# Mutating a minibinder against an Elioraea DUF3574 protein

The target, a DUF3574 domain-containing protein from Elioraea: MRALAVAALLAACATPPSHVQTMLYLGRAIPTGGVVDERAVETFVADTVARHLPAGFTLIAATGGWRDTATGRTITEPTLVLIVLHPAGERGPVEAVAAAWAERFGQQAVLRVELPVSDLRF

The starting binder, 85 residues long: GKWYLYKLTLDFSDPDNKKVRVEKVREVKKKGKKLTKEELKQFAQAIKQQAIAALKAFPGATIVVDNPPLEESKITEFVKLLKEN

Structure prediction before any mutation:
Amino acid sequence: MRALAVAALLAACATPPSHVQTMLYLGRAIPTGGVVDERAVETFVADTVARHLPAGFTLIAATGGWRDTATGRTITEPTLVLIVLHPAGERGPVEAVAAAWAERFGQQAVLRVELPVSDLRF
Amino acid sequence: GKWYLYKLTLDFSDPDNKKVRVEKVREVKKKGKKLTKEELKQFAQAIKQQAIAALKAFPGATIVVDNPPLEESKITEFVKLLKEN
């Protein structure tokens, strides 16, 4: 049946995206008090981010916020957003950066957002 | 009890059927802060709000909570709190 061969080729074309864009939300508030200052950020970028992500990354300085439902007030903190385009199967480097940030600065967790990348266009 | 670093993958696309996949990444020998019931609830609420906001901004995104250090006895309650409306 030649129709089965065509169906097999179409199934191969429906593979998951080859790349994802990852955003790591790196909170700068330190639970024991204070903030991750600019010098500490520069050190972390040099000894951790750049070493794990030699192909490149983008950092955006931001403010994160959420509602404290107990008080109704918005809690904010300075936040770094690390943006990386990488192959979908190669999450090790961004996971290592997230782990290192949490460990070094006592963070409870790191939020990671992955966006699929379908095609590059020029 | 024993403490682990977890990886939680959140599928909150259907607010009436929130899904959480839990992966136990590795055991942590040095214990983290033992969270009270209220602290665990506040932590889950913060994560839930951020995940919902991310999905509104980026429909189709995959949301991961990397490396929360939690006592093993707390993971089931934490997941339950994440799923509550």
């Amino acid at each position: 049946m030649r129709a089965l061969a065509v169906a097999a080729l179409l199934a191969a074309c429906a593979t998951p995206p080859s790349h994802v864009q990852t955003m790591l939300y790196l909170g700068r508030a330190i639970p024991t008090g204070g903030v991750v200052d600019e010098r500490a950020v520069e050190t972390f970028v040099a000894d951790t981010v750049a070493r794990h992500l030699p192909a490149g990354f983008t950092l955006i300085a931001a403010t994160g916020g959420w509602r404290d439902t107990a008080t109704g007030r918005t809690i904010t903190e300075p936040t770094l957003v690390l943006i990386v385009l990488h192959p979908a199967g190669e999450r090790g480097p961004v996971e290592a950066v997230a782990a290192a940030w949490a460990e070094r600065f006592g963070q409870q967790a790191v939020l990671r957002v992955e966006l699929p990348v379908s095609d590059l266009r020029f | 009890g024993k403490w682990y670093l977890y990886k939680l993958t959140l599928d909150f696309s259907d607010p009436d059927n929130k899904k959480v996949r839990v992966e136990k990444v590795r055991e942590v020998k040095k214990k983290g802060k033992k969270l009270t019931k209220e602290e665990l609830k506040q932590f889950a609420q913060a994560i839930k709000q951020q995940a919902i906001a991310a999905l509104k901004a980026f429909p189709g995104a995959t949301i991961v909570v990397d490396n929360p250090p939690l006592e093993e006895s707390k993971i089931t309650e934490f997941v339950k709190l994440l799923k509550e409306n």

The site centres on the target strand from Val110 to Pro116, which pairs with the binder's third strand through backbone hydrogen bonds. Around it, the target offers a loop (Gln107 to Ala109), a helix (Glu95 to Glu103) and strands bearing Met23, Tyr25, Trp66 and Arg67.

All structures and binding effects here come from computation, not experiment. Each round mutates the incumbent, the best binder so far.

## Round 1: Asn67Ala

Does Asn67Ala help or hurt binding?

Result: It hurts predicted binding badly. In the binder's third strand, Asn67 rests against target Ala99, whereas alanine only grazes target Gln108 and Ala109. Losing the helix contact may be costly in this setting. The starting design stays.

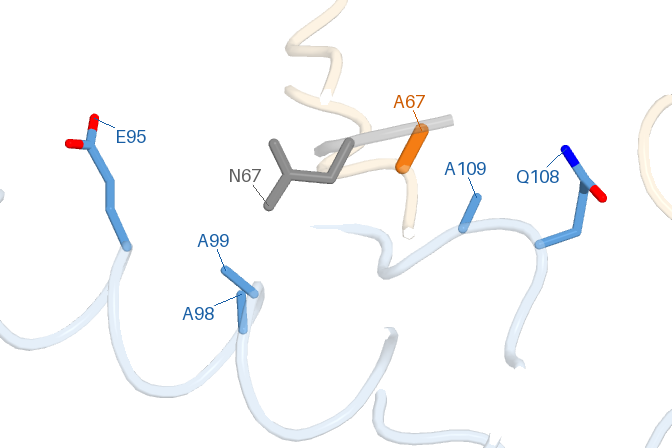
Asn67Ala, with the old side chain gray, the new one orange, and target residues including Ala99, Gln108 and Ala109 blue. Throughout, dashed lines are the polar contacts of just the one model drawn; some don't hold up in repeat predictions, and the text doesn't count them.

## Round 2: Phe43Tyr

How does Phe43Tyr affect recognition of the target?

Result: Predicted recognition suffers. Phe43, in the binder's first helix, lies against target Gln108 and Ala109. Tyrosine keeps only the Gln108 contact, suggesting that the hydroxyl-bearing ring fits this loop less well. The incumbent stays.

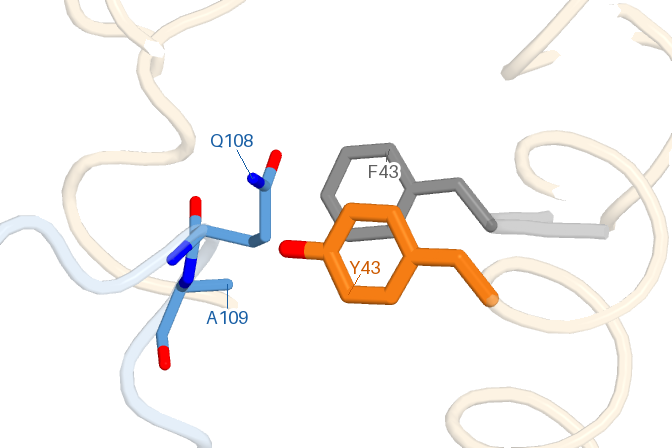
Phe43Tyr beside target Gln108 and Ala109.

## Round 3: Lys7Arg, Gln49Met and Ile63Met

Do these mutations do anything to binding?

Result: Yes, they greatly weaken it in the prediction, and are dropped. Beforehand, Lys7 (first strand) forms a salt bridge with target Glu95, Gln49 (first helix) hydrogen-bonds to the backbone of target Arg67, and Ile63 (third strand) meets target Val113. The mutant cannot be placed reliably on the target, so its contacts are unknown and no single mutation can be blamed.

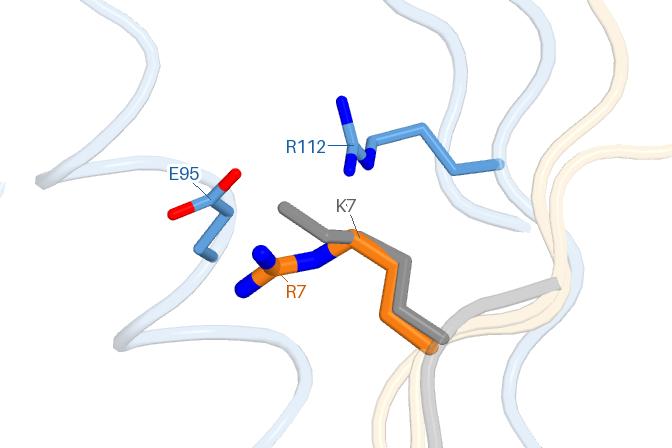
Lys7Arg beside target Glu95 and Arg112.

## Round 4: Pro68Val

Is Pro68Val a help or a hindrance?

Result: It helps predicted binding and is carried forward. Proline in the third strand sits against target Ala109, while valine only brushes that residue and Gln108. The contacts do not explain the gain.

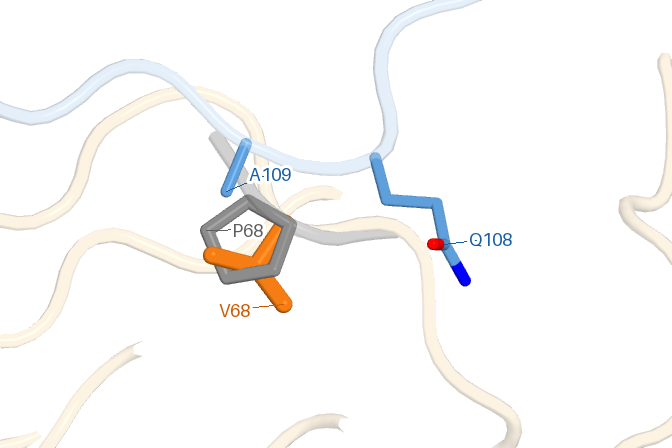
Pro68Val beside target Gln108 and Ala109.

## Round 5: Ala54Lys

What does Ala54Lys mean for recognition?

Result: Modelled recognition improves, and Lys54 joins the incumbent. From the first helix, alanine scarcely reaches target Val113; lysine lies against target Tyr25, Leu111 and Val113. Its long hydrocarbon stem probably helps by covering this hydrophobic patch.

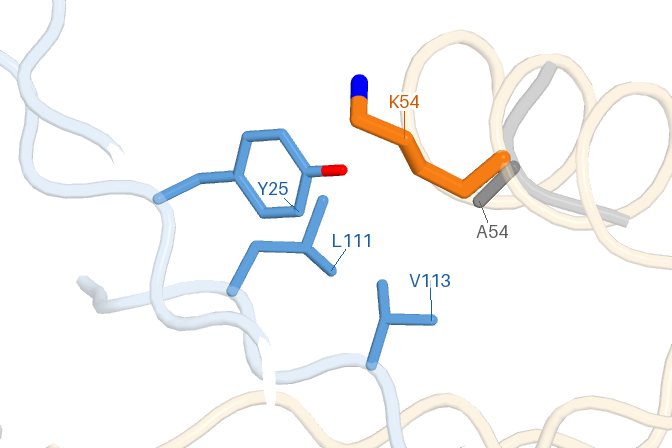
Ala54Lys with target Tyr25, Leu111 and Val113.

## Round 6: Phe58Asn

Does Phe58Asn change binding at all?

Result: Not really; it is predicted to be neutral and is not kept. This binder loop residue trades target Met23 for Val113 while retaining Leu115. Binder Ala61 gains contact with target Leu115, and binder Gln49 stops packing against target Arg67, so gains and losses may cancel.

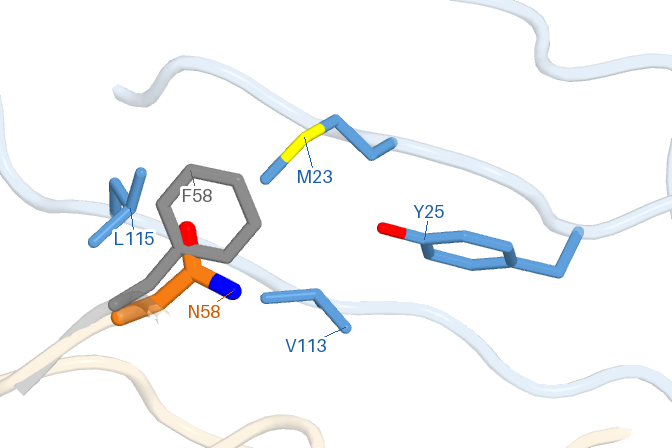
Phe58Asn with target Met23, Val113 and Leu115.

## Round 7: Phe43Ala, Phe58Asn and Asn67Phe

Does this combination help or hurt?

Result: It hurts computed binding, so the incumbent stays. Ala43 loses target Gln108 and Ala109, Asn58 loses target Met23, and Phe67 exchanges target Ala102 for Glu95 while keeping Ala99. Elsewhere, binder Ala61 and Ile63 gain packing and Gln49 loses it. Since Phe58Asn alone is neutral, suspicion falls on the other two, but neither is isolated.

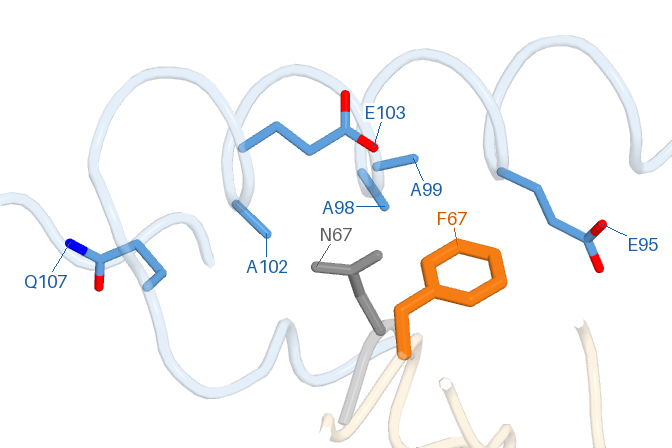
Asn67Phe with target residues including Glu95, Ala99 and Ala102.

## Round 8: Phe58Ile

How does recognition respond to Phe58Ile?

Result: It suffers in the model, and Phe58 stays. Isoleucine keeps target Leu115 but loses Met23. Asparagine loses that contact without penalty, so the trouble may instead be how isoleucine's branched shape fits the binder loop.

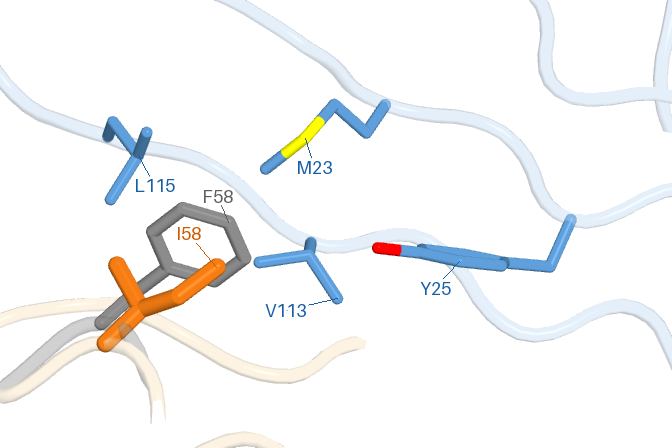
Phe58Ile with target Met23, Val113 and Leu115.

## Round 9: Phe43Gln

Does Phe43Gln have any effect on binding?

Result: Yes, it is predicted to weaken it, and is dropped. Glutamine only skims target Gln108 and loses Ala109. As with tyrosine, poorer coverage of the target loop is a plausible cause.

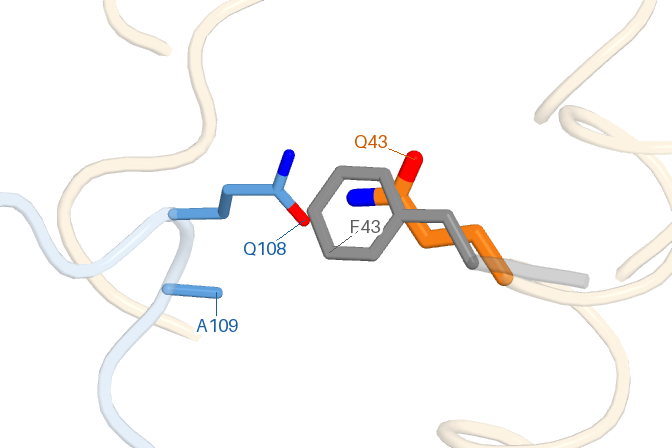
Phe43Gln beside target Gln108 and Ala109.

## Round 10: Phe58Asp

Does Phe58Asp hurt binding or help it?

Result: Neither; predicted binding is about the same, and the incumbent stays. Aspartate retains target Leu115 and loses Met23, just as isoleucine does, so contacts cannot explain their different outcomes. Aspartate and asparagine may simply suit the loop's backbone better than isoleucine.

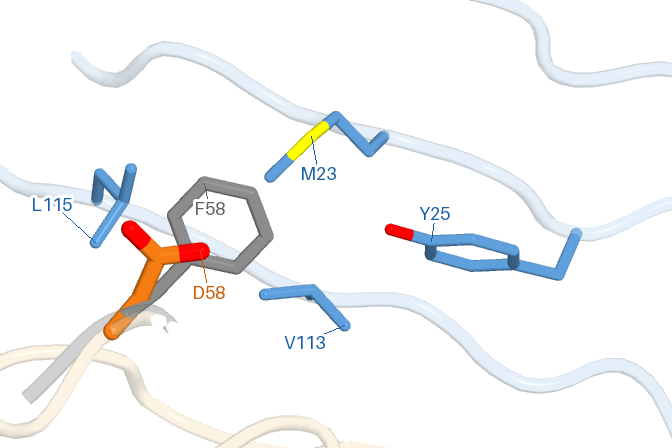
Phe58Asp with target Met23, Val113 and Leu115.

## Round 11: Val65Tyr

What happens to recognition with Val65Tyr?

Result: Predicted recognition suffers severely, and Val65 stays. This third-strand valine lightly touches target Ala109, Val110 and Leu111. Tyrosine presses against target Leu111 and binder Val68 gains target Ala109, but binder Asn67 loses target Ala102. The bulky ring may shift the paired strand out of position.

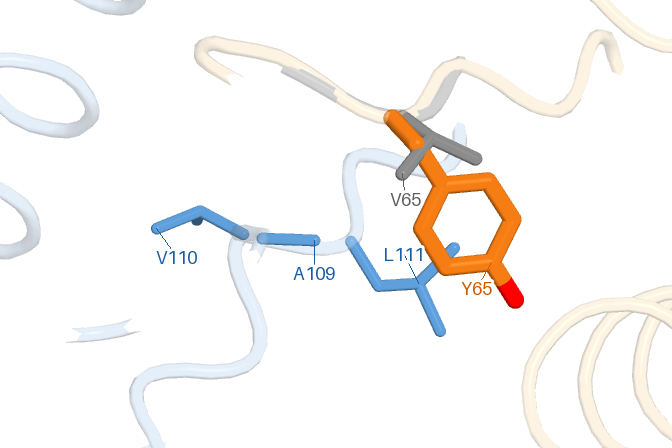
Val65Tyr with target Ala109, Val110 and Leu111.

## Round 12: Pro69Leu

Does Pro69Leu make any difference to binding?

Result: Yes, it strengthens predicted binding and is kept. At this third-strand position, leucine packs less against target Gln108 than proline does. Unlike proline, however, it has a backbone NH to donate, which may favor longer strand pairing.

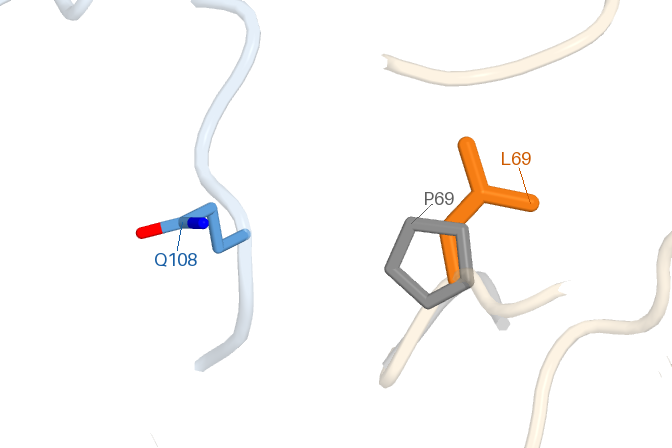
Pro69Leu beside target Gln108.

## Round 13: Leu5Arg, Leu35Lys and Asn67Ala

Do these mutations together help or hurt?

Result: They help modelled binding, and all three are carried forward. In the first strand, Leu5 has no lasting target contact, while arginine hydrogen-bonds to the backbone of target Gln107. In a binder loop, Lys35 turns a faint touch on target Gln108 into a hydrogen bond. Ala67 loosens the packing against target Ala99 and Ala102.

Given round 1, the new bonds may offset a cost from Asn67Ala, or the altered strand may now tolerate it. No mutation can take individual credit.

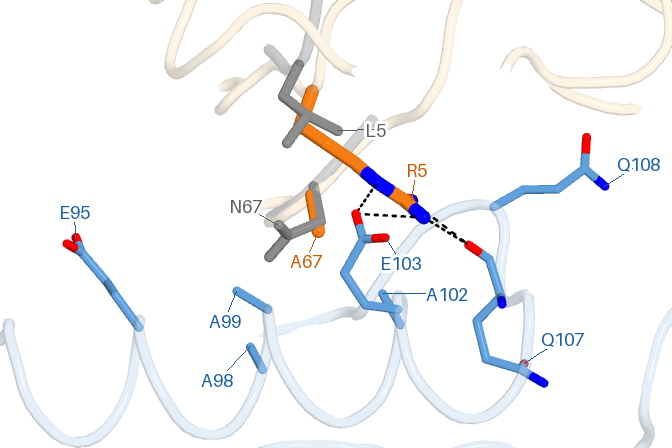
Asn67Ala and Leu5Arg with target residues including Ala99, Ala102 and Gln107.

## Round 14: Gln50Arg

How does Gln50Arg influence recognition?

Result: Predicted recognition looks essentially the same, so Gln50 stays. From the first helix, arginine firms up glutamine's light contacts with target Trp66 and Leu111, but binder Gln49 loses its hydrogen bond to target Arg67. These changes may balance.

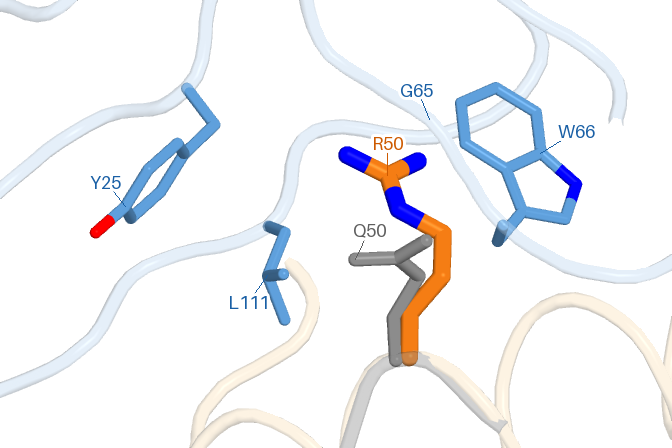
Gln50Arg with target Gly65, Trp66 and Leu111.

## Round 15: Ala46Gly

Does Ala46Gly do anything to binding?

Result: Yes, it sharply weakens computed binding and is dropped. Alanine just touches target Trp66 in the incumbent, and glycine makes no stable contact. So small a loss hardly explains the effect; glycine's flexibility may also unsettle the binder's first helix.

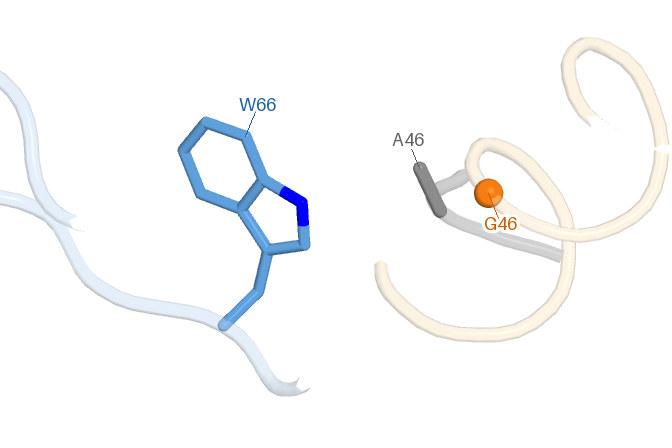
Ala46Gly beside target Trp66.

## Round 16: Val65Ala

Is binding helped or hurt by Val65Ala?

Result: Neither, by prediction, and the incumbent stays. Of valine's light contacts, alanine keeps only target Val110, while binder Arg5 gains contact with target Ala102. Alongside round 11, this suggests that the position tolerates shrinking better than added bulk.

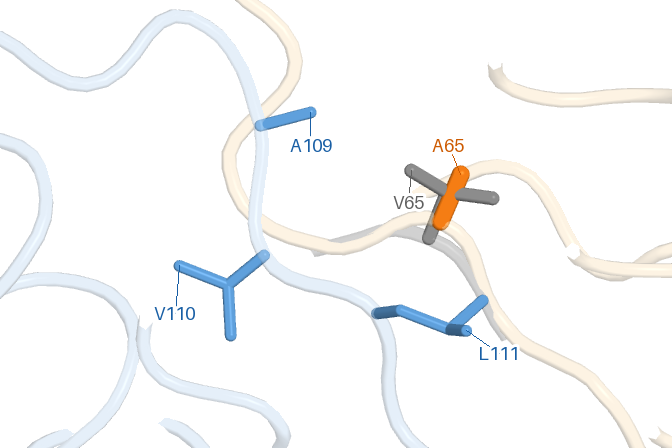
Val65Ala with target Ala109, Val110 and Leu111.

## The final design

The best design comes from round 13 and carries Leu5Arg, Leu35Lys, Ala54Lys, Asn67Ala, Pro68Val and Pro69Leu. It is predicted to bind far better than the start, with a confidently modelled interface.

Its sequence: GKWYRYKLTLDFSDPDNKKVRVEKVREVKKKGKKKTKEELKQFAQAIKQQAIAKLKAFPGATIVVDAVLLEESKITEFVKLLKEN

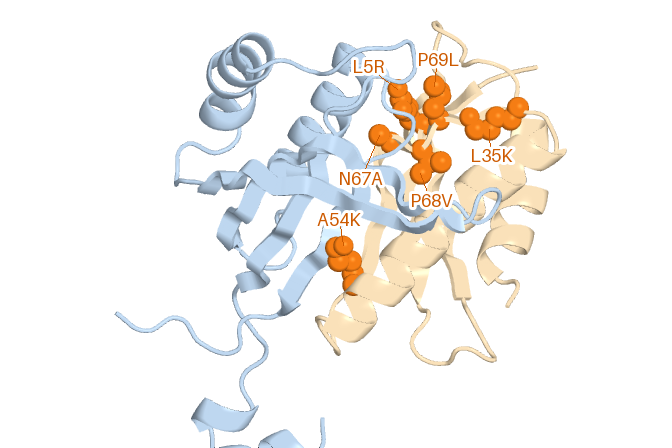
The final complex, with the target pale blue, the binder pale orange and side chains that differ from the start as orange spheres.

## What this target wants

The predictions favor a binder built around strand pairing. Binder Thr62, Val64, Asp66 and Leu69 make backbone hydrogen bonds with target Glu114, Arg112, Val110 and Gln108, respectively. Valine at binder position 68 and leucine at 69 each do better than proline.

Beside that strand, the models favor phenylalanine at 43 against target Gln108 and Ala109, alanine at 46, and a long side chain such as lysine at 54 over target Tyr25, Leu111 and Val113. Position 58 accepts phenylalanine, asparagine or aspartate, and 65 suits valine or alanine.

Polar contacts complete the modelled interface, though none is tested alone. Binder Arg5, Lys35 and Gln49 hydrogen-bond to target Gln107, Gln108 and Arg67, while binder Lys7 and Arg26 form salt bridges with target Glu95 and Glu103.

The predictions argue against replacing binder Phe43, and against glycine at 46, isoleucine at 58 or a ring as bulky as tyrosine at 65. Alanine at 67 calls for caution, since it fares well only alongside other mutations.